User: The target is a PRD domain-containing protein from Streptobacillus: MENLKMRVDILKQAGVIDENISSNVLKVIDMFKDKYNISLNEENGSMLVTHLTMMLKRMRDGESINPLESEELEELKTFTVYENAKDIYSKIEESINQKIDENEHGFMMTHLVTLLGGN

The starting nanobody, numbered sequentially rather than by an antibody scheme, is: QVQLQESGGGSVQPGGSLTLSCAASGYTDDIFLMGWFRQAPGKENEGVAAIVFDDGRRTYADSVKGRFTISRDNAKDTVYLRMNSLKPEDTAIYYCASLLENKRSGDLSLYWGQGTQVTVSS

Predicted structure:
Amino acid sequence: MENLKMRVDILKQAGVIDENISSNVLKVIDMFKDKYNISLNEENGSMLVTHLTMMLKRMRDGESINPLESEELEELKTFTVYENAKDIYSKIEESINQKIDENEHGFMMTHLVTLLGGN
Amino acid sequence: QVQLQESGGGSVQPGGSLTLSCAASGYTDDIFLMGWFRQAPGKENEGVAAIVFDDGRRTYADSVKGRFTISRDNAKDTVYLRMNSLKPEDTAIYYCASLLENKRSGDLSLYWGQGTQVTVSS
């Protein structure tokens, strides 16, 4: 937890993100614990939390990335945890009170499937 | 493998100066940000200074503003922390940190150096 908060704090101190973004990231971390009993830490959550933070920054700034390739997205859907990841994705949107841009969807789902042990 | 190599630490009297350097190597992603953190005994890590590579924006902790300067070598992935007017309170292990960005996925990866000791005492 301390190292995850430190990653967000680095980006905020450097002026890359603002208080609104950092607050929303912390809400999502709390949501994982409160709704799914998943305690995010450096081992399981570092890449997810950092990606979420930069995704929110991109969305604030009107920046986009090229979406995950269609074949990669279809492969992701074959994991048994995919439906659980979809539920979490919706709860993330609820926690931050905004929709995630379409071009961000596949990358966020990849992180969520990975978190859930998608083998 | 990504490596961050710090150098320039040491002991100095109050009011003295030191310059730390950090060289990044072994990376394939783009460097988004490099900066310095410090940890004094019994304290949590404190961000000291950072530079964003895209726009050159620099930030400093309030405790070091006006005394420390972060800079970057244009030809190398090396950053420097020039520390002037050093105080006993600046005594800490100083860690270089880097955030590397994968432009394809938008992921940032955080890497740390091993740390270099700075001691300010009589």

Model: All structures and binding effects discussed here are computed predictions, not measurements.

User: How does the mutant with asparagine in place of the binder's Asp107 rank against the starting design, our first template?

Model: Far below it in predicted binding. In CDR3, Asp107 rests against target Met47 and hydrogen-bonds to His51 and His111. The mutant has no reliable modelled pose, so its contacts are uncertain. A precisely placed carboxylate may suit these histidines better than a neutral amide.

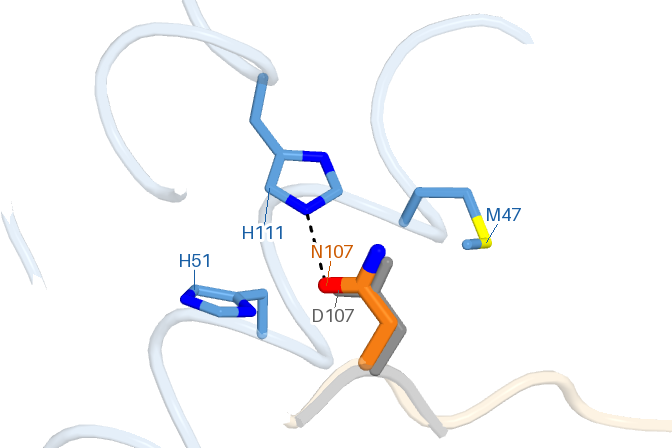
Asparagine in place of Asp107, with the old side chain gray, the new one orange, and target Met47, His51 and His111 blue. Each close-up shows one of several predicted models, with close polar atoms joined by dashes; the description keeps to bonds found in a majority of the models.

User: True or false: with arginine in place of Ser109, the nanobody binds less well than the template.

Model: False; it is predicted to bind about as well. This CDR3 serine only grazes target Met47, while arginine lies against it. The added contact brings no clear benefit, so serine stays.

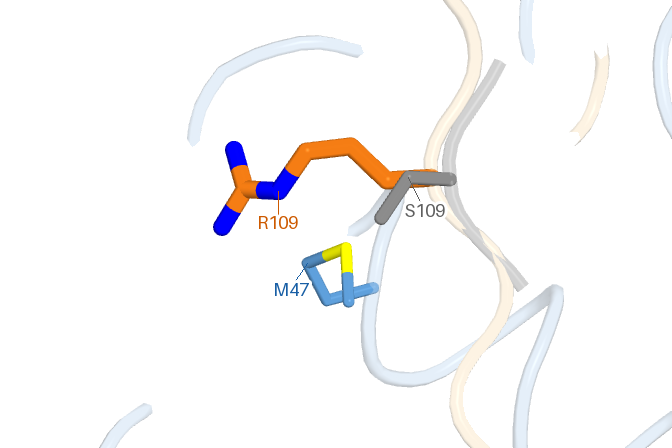
Arginine in place of Ser109, with target Met47.

User: Where does the mutant with isoleucine in place of Leu99 stand?

Model: Far behind the template in predicted binding. Leu99 in CDR3 touches target Leu11. Isoleucine reaches Ile10 as well, but binder Arg57 loses its hydrogen bond to the backbone of target Gly15. Branching closer to the main chain may shift how the nanobody sits.

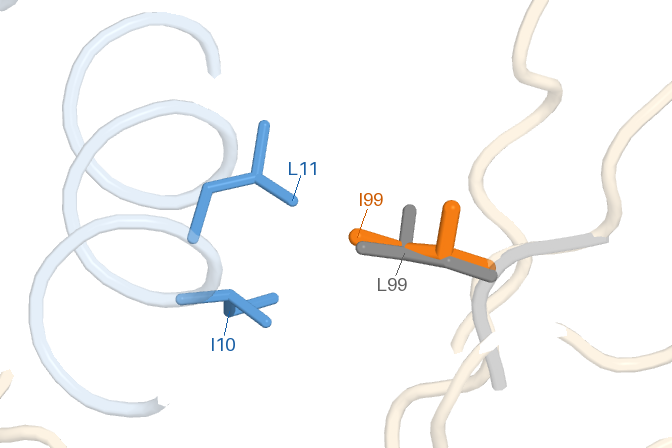
Isoleucine in place of Leu99, with target Ile10 and Leu11.

User: Is leucine in place of Ala50 harmful or helpful to the complex?

Model: Very helpful, the predictions say. Ala50 in CDR2 hardly reaches target Ala14, whereas leucine nestles against both Gln13 and Ala14. It probably fills spare room beside that helix, outweighing the contacts lost between binder Asn45 and target Met6, and between binder Thr59 and target Gln13. This mutant becomes the template.

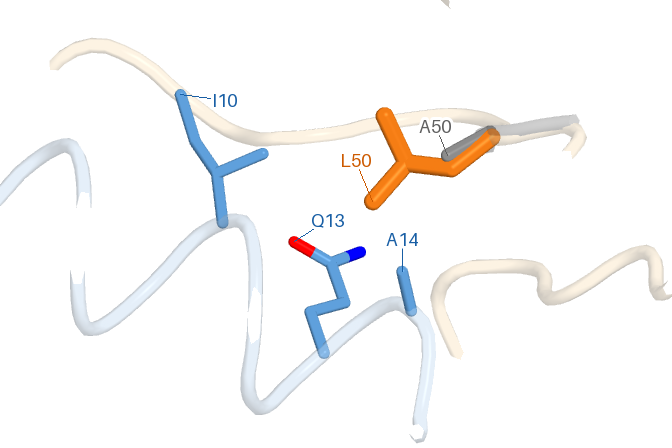
Leucine in place of Ala50, with target Ile10, Gln13 and Ala14.

User: Which binds more tightly, the new template or its mutant with arginine in place of Phe32?

Model: The template, by a wide predicted margin. Phe32 in CDR1 covers a nonpolar patch of target Leu11, Val16 and Met54. Arginine gives that up and brings a positive charge near target Lys57, both likely costs. Binder Gly47 and Arg57 also lose hydrogen bonds to target Gln13 and Gly15, and new contacts with target Met6 and Ala14 do not compensate.

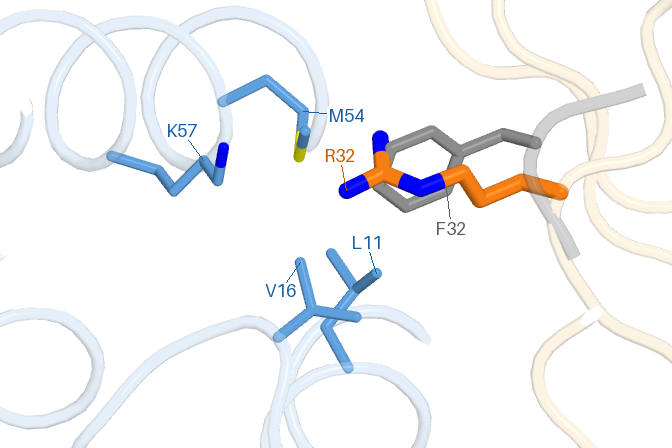
Arginine in place of Phe32, with target Leu11, Val16, Met54 and Lys57.

User: How should isoleucine in place of the binder's Arg57 be ranked?

Model: Below the template in predicted binding. This CDR2 arginine hydrogen-bonds to the backbone of Gly15 in a target loop. Isoleucine's side chain cannot donate that bond and finds no lasting contact of its own, which probably explains the drop.

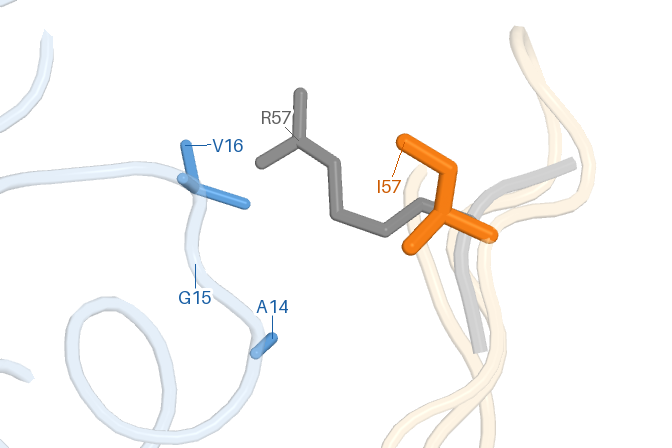
Isoleucine in place of Arg57, with target Ala14, Gly15 and Val16.

User: True or false: threonine in place of Ser105 weakens binding.

Model: False; predicted binding improves. Both residues sit in CDR3 against target Phe107, so the contacts do not explain the gain. Threonine's extra methyl group might fit the ring more snugly or steady the loop. Thr105 joins Leu50 in the template.

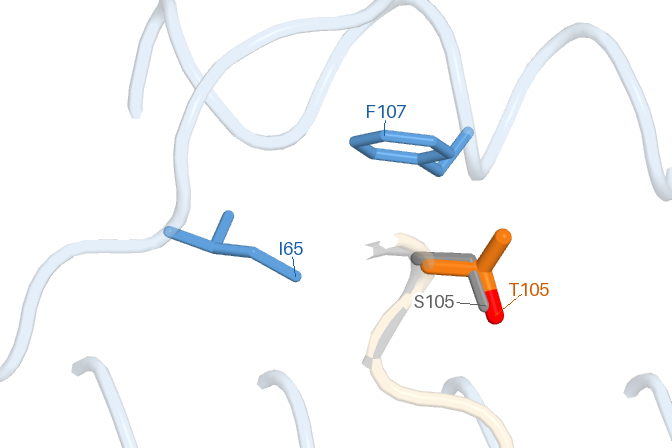
Threonine in place of Ser105, with target Ile65 and Phe107.

User: Where does tyrosine in place of Leu33 leave the nanobody relative to that template?

Model: Far behind, as modelled. Leu33 in CDR1 touches target Ile10. Tyrosine adds target Leu11, and binder Arg57 gains a hydrogen bond to the backbone of target Ala14. However, binder Leu99 and Leu108 both lose target Leu11, and binder Leu50 loses target Gln13. The bulky ring seems to displace well-seated neighbors.

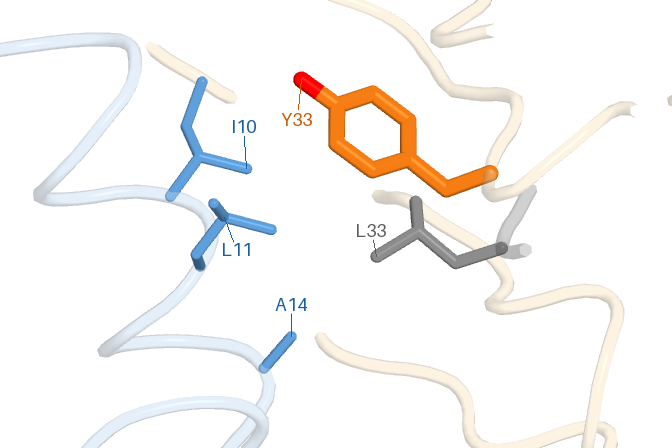
Tyrosine in place of Leu33, with target Ile10, Leu11 and Ala14.

User: On the current template, does asparagine in place of Asp107 harm or help?

Model: It is predicted to do great harm. Here asparagine keeps aspartate's contact with target Met47 and its hydrogen bonds to His51 and His111, so the contacts alone give no explanation. Losing the negative charge beside the histidines is a plausible cause.

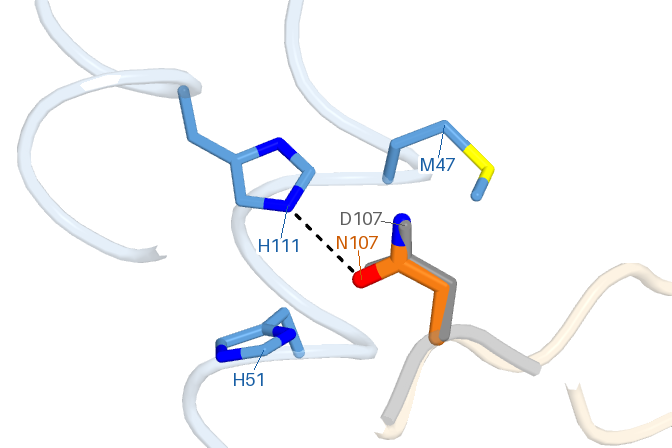
Asparagine in place of Asp107, with target Met47, His51 and His111.

User: Compare the template with the mutant carrying glutamate in place of Asp107: which binds more tightly?

Model: The template is expected to, by far. Glutamate keeps the charge and touches target Met47, His51 and His111, while binder Asn45 regains target Met6. But the side chain's hydrogen bond to target His51 disappears, leaving the one to His111. The extra methylene probably misplaces the carboxylate, suggesting that length matters along with charge.

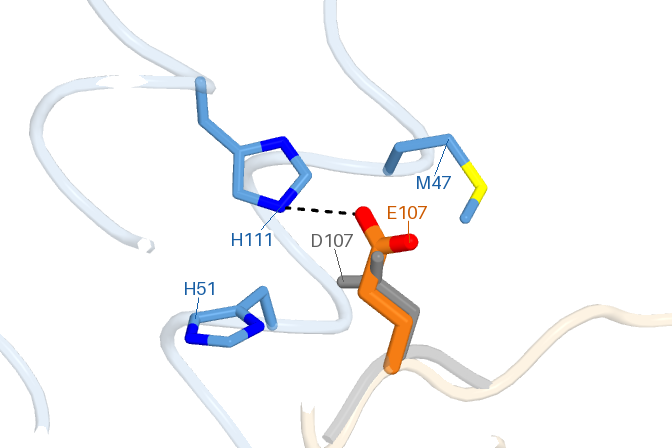
Glutamate in place of Asp107, with target Met47, His51 and His111.

User: How does the mutant with tyrosine in place of Leu99 rank?

Model: Above the template in predicted binding. Leucine here touches target Arg7 and Leu11. Tyrosine lies against target Ile10, Leu11 and Thr50 and hydrogen-bonds to the backbone of Arg7, so a ring with a polar tip appears to suit this site.

Nearby, the backbones of binder Gly106 and Leu108 gain hydrogen bonds to target His51 and Thr50, respectively, though Leu108 loses its packing against that threonine. Binder Trp112 picks up target Ile10 as binder Leu33 releases it. The template now carries Tyr99 too.

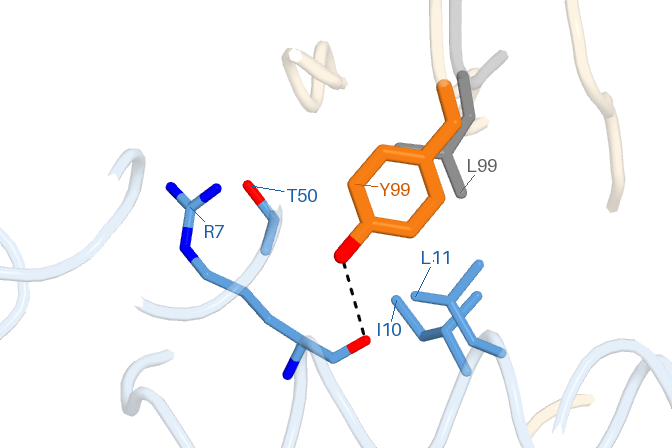
Tyrosine in place of Leu99, with target Arg7, Ile10, Leu11 and Thr50.

User: True or false: with lysine in place of Thr59, the nanobody no longer binds as well as the template.

Model: False; computed binding is about the same. Lysine at this CDR2 position still touches target Ala14 but drops threonine's hydrogen bond to the Gln13 backbone. A new bond from binder Arg57 to the backbone of target Ala14 may offset that loss. Threonine stays.

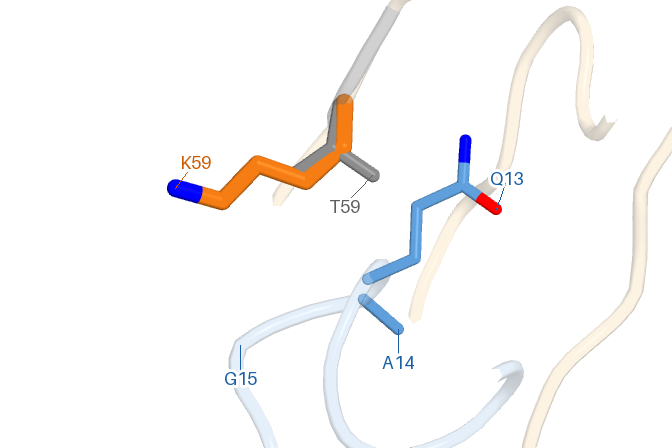
Lysine in place of Thr59, with target Gln13, Ala14 and Gly15.

User: Where does the mutant with lysine in place of Tyr99 stand?

Model: Behind the template in the predictions. Lysine still touches target Ile10 and Leu11, but it loses Thr50 and trades the hydrogen bond to Arg7 for a probably repulsive like charge beside it. The neighboring contacts also revert, removing the backbone hydrogen bonds of binder Gly106 and Leu108.

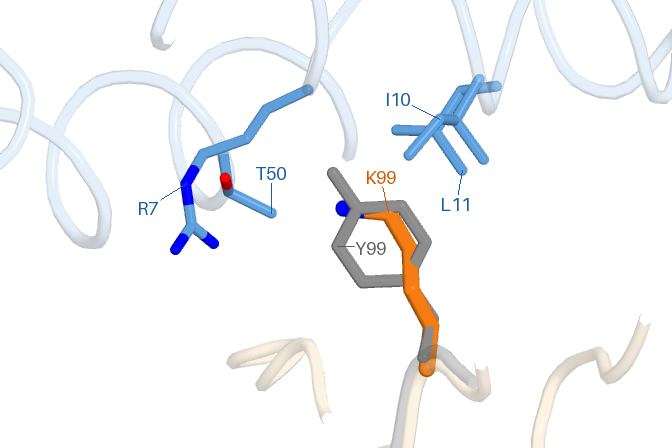
Lysine in place of Tyr99, with target Arg7, Ile10, Leu11 and Thr50.

User: Is tyrosine in place of Leu110 a harmful or helpful substitution?

Model: Harmful, as modelled. Either residue in this CDR3 position rests on target Arg7 and Ile10. Binder Leu108 and Ser109 gain packing against target Thr50 and Met47, respectively, but binder Tyr99 loses target Thr50 and binder Trp112 loses target Ile10. The larger ring may unsettle its aromatic neighbors.

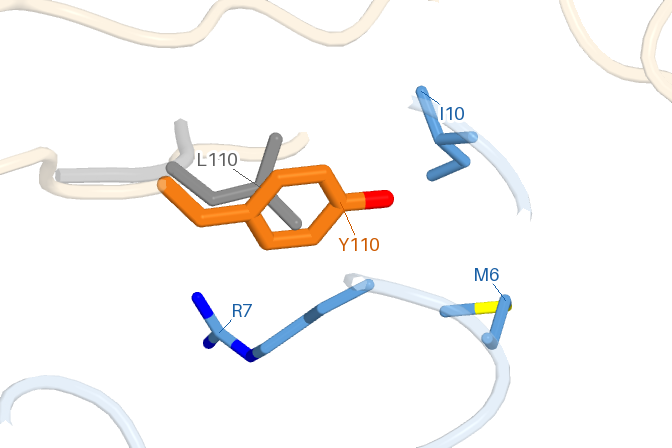
Tyrosine in place of Leu110, with target Met6, Arg7 and Ile10.

User: Which binds more tightly, the template or the mutant with valine in place of Gly106?

Model: Neither; their predicted binding looks equivalent. The backbone of this CDR3 glycine hydrogen-bonds to target His51, whereas valine instead leans on target Arg58 and Ile65. The exchange seems to balance out, and glycine stays.

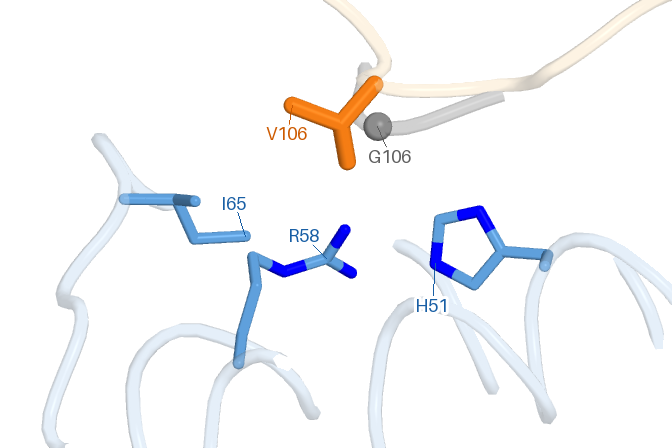
Valine in place of Gly106, with target His51, Arg58 and Ile65.

User: Which design is best overall?

Model: The one with leucine in place of Ala50, tyrosine in place of Leu99 and threonine in place of Ser105. It is predicted to bind far better than the starting nanobody, with a confidently modelled interface.

Its sequence is: QVQLQESGGGSVQPGGSLTLSCAASGYTDDIFLMGWFRQAPGKENEGVALIVFDDGRRTYADSVKGRFTISRDNAKDTVYLRMNSLKPEDTAIYYCASYLENKRTGDLSLYWGQGTQVTVSS

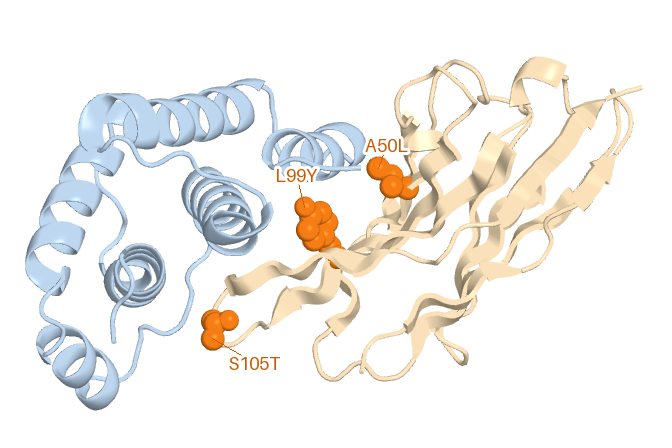
The whole final complex, with the target pale blue, the binder pale orange, and the substituted Leu50, Tyr99 and Thr105 side chains as orange spheres.

User: What does this target want from a binder?

Model: The predictions favor close nonpolar packing over target Met6, Ile10, Leu11, Val16 and Met54, supplied by binder Phe32, Phe37, Leu108, Leu110 and Trp112. They also favor a tyrosine at binder position 99 that both packs and hydrogen-bonds, leucine at 50 against target Gln13 and Ala14, and threonine at 105 against target Phe107.

For polar contacts, they favor aspartate at binder position 107, whose charge and length both appear to suit target His51 and His111, and arginine at 57 to reach the backbone of target Gly15. Binder positions 59, 106 and 109 each tolerate the one substitution tried, without clear gain.

They disfavor positive charge at binder positions 32 and 99, near target Lys57 and Arg7, as well as isoleucine at 57 or 99 and tyrosine at 33 or 110. Extra bulk seems to pay where there is room for it, and is best avoided where it displaces neighbors that already fit.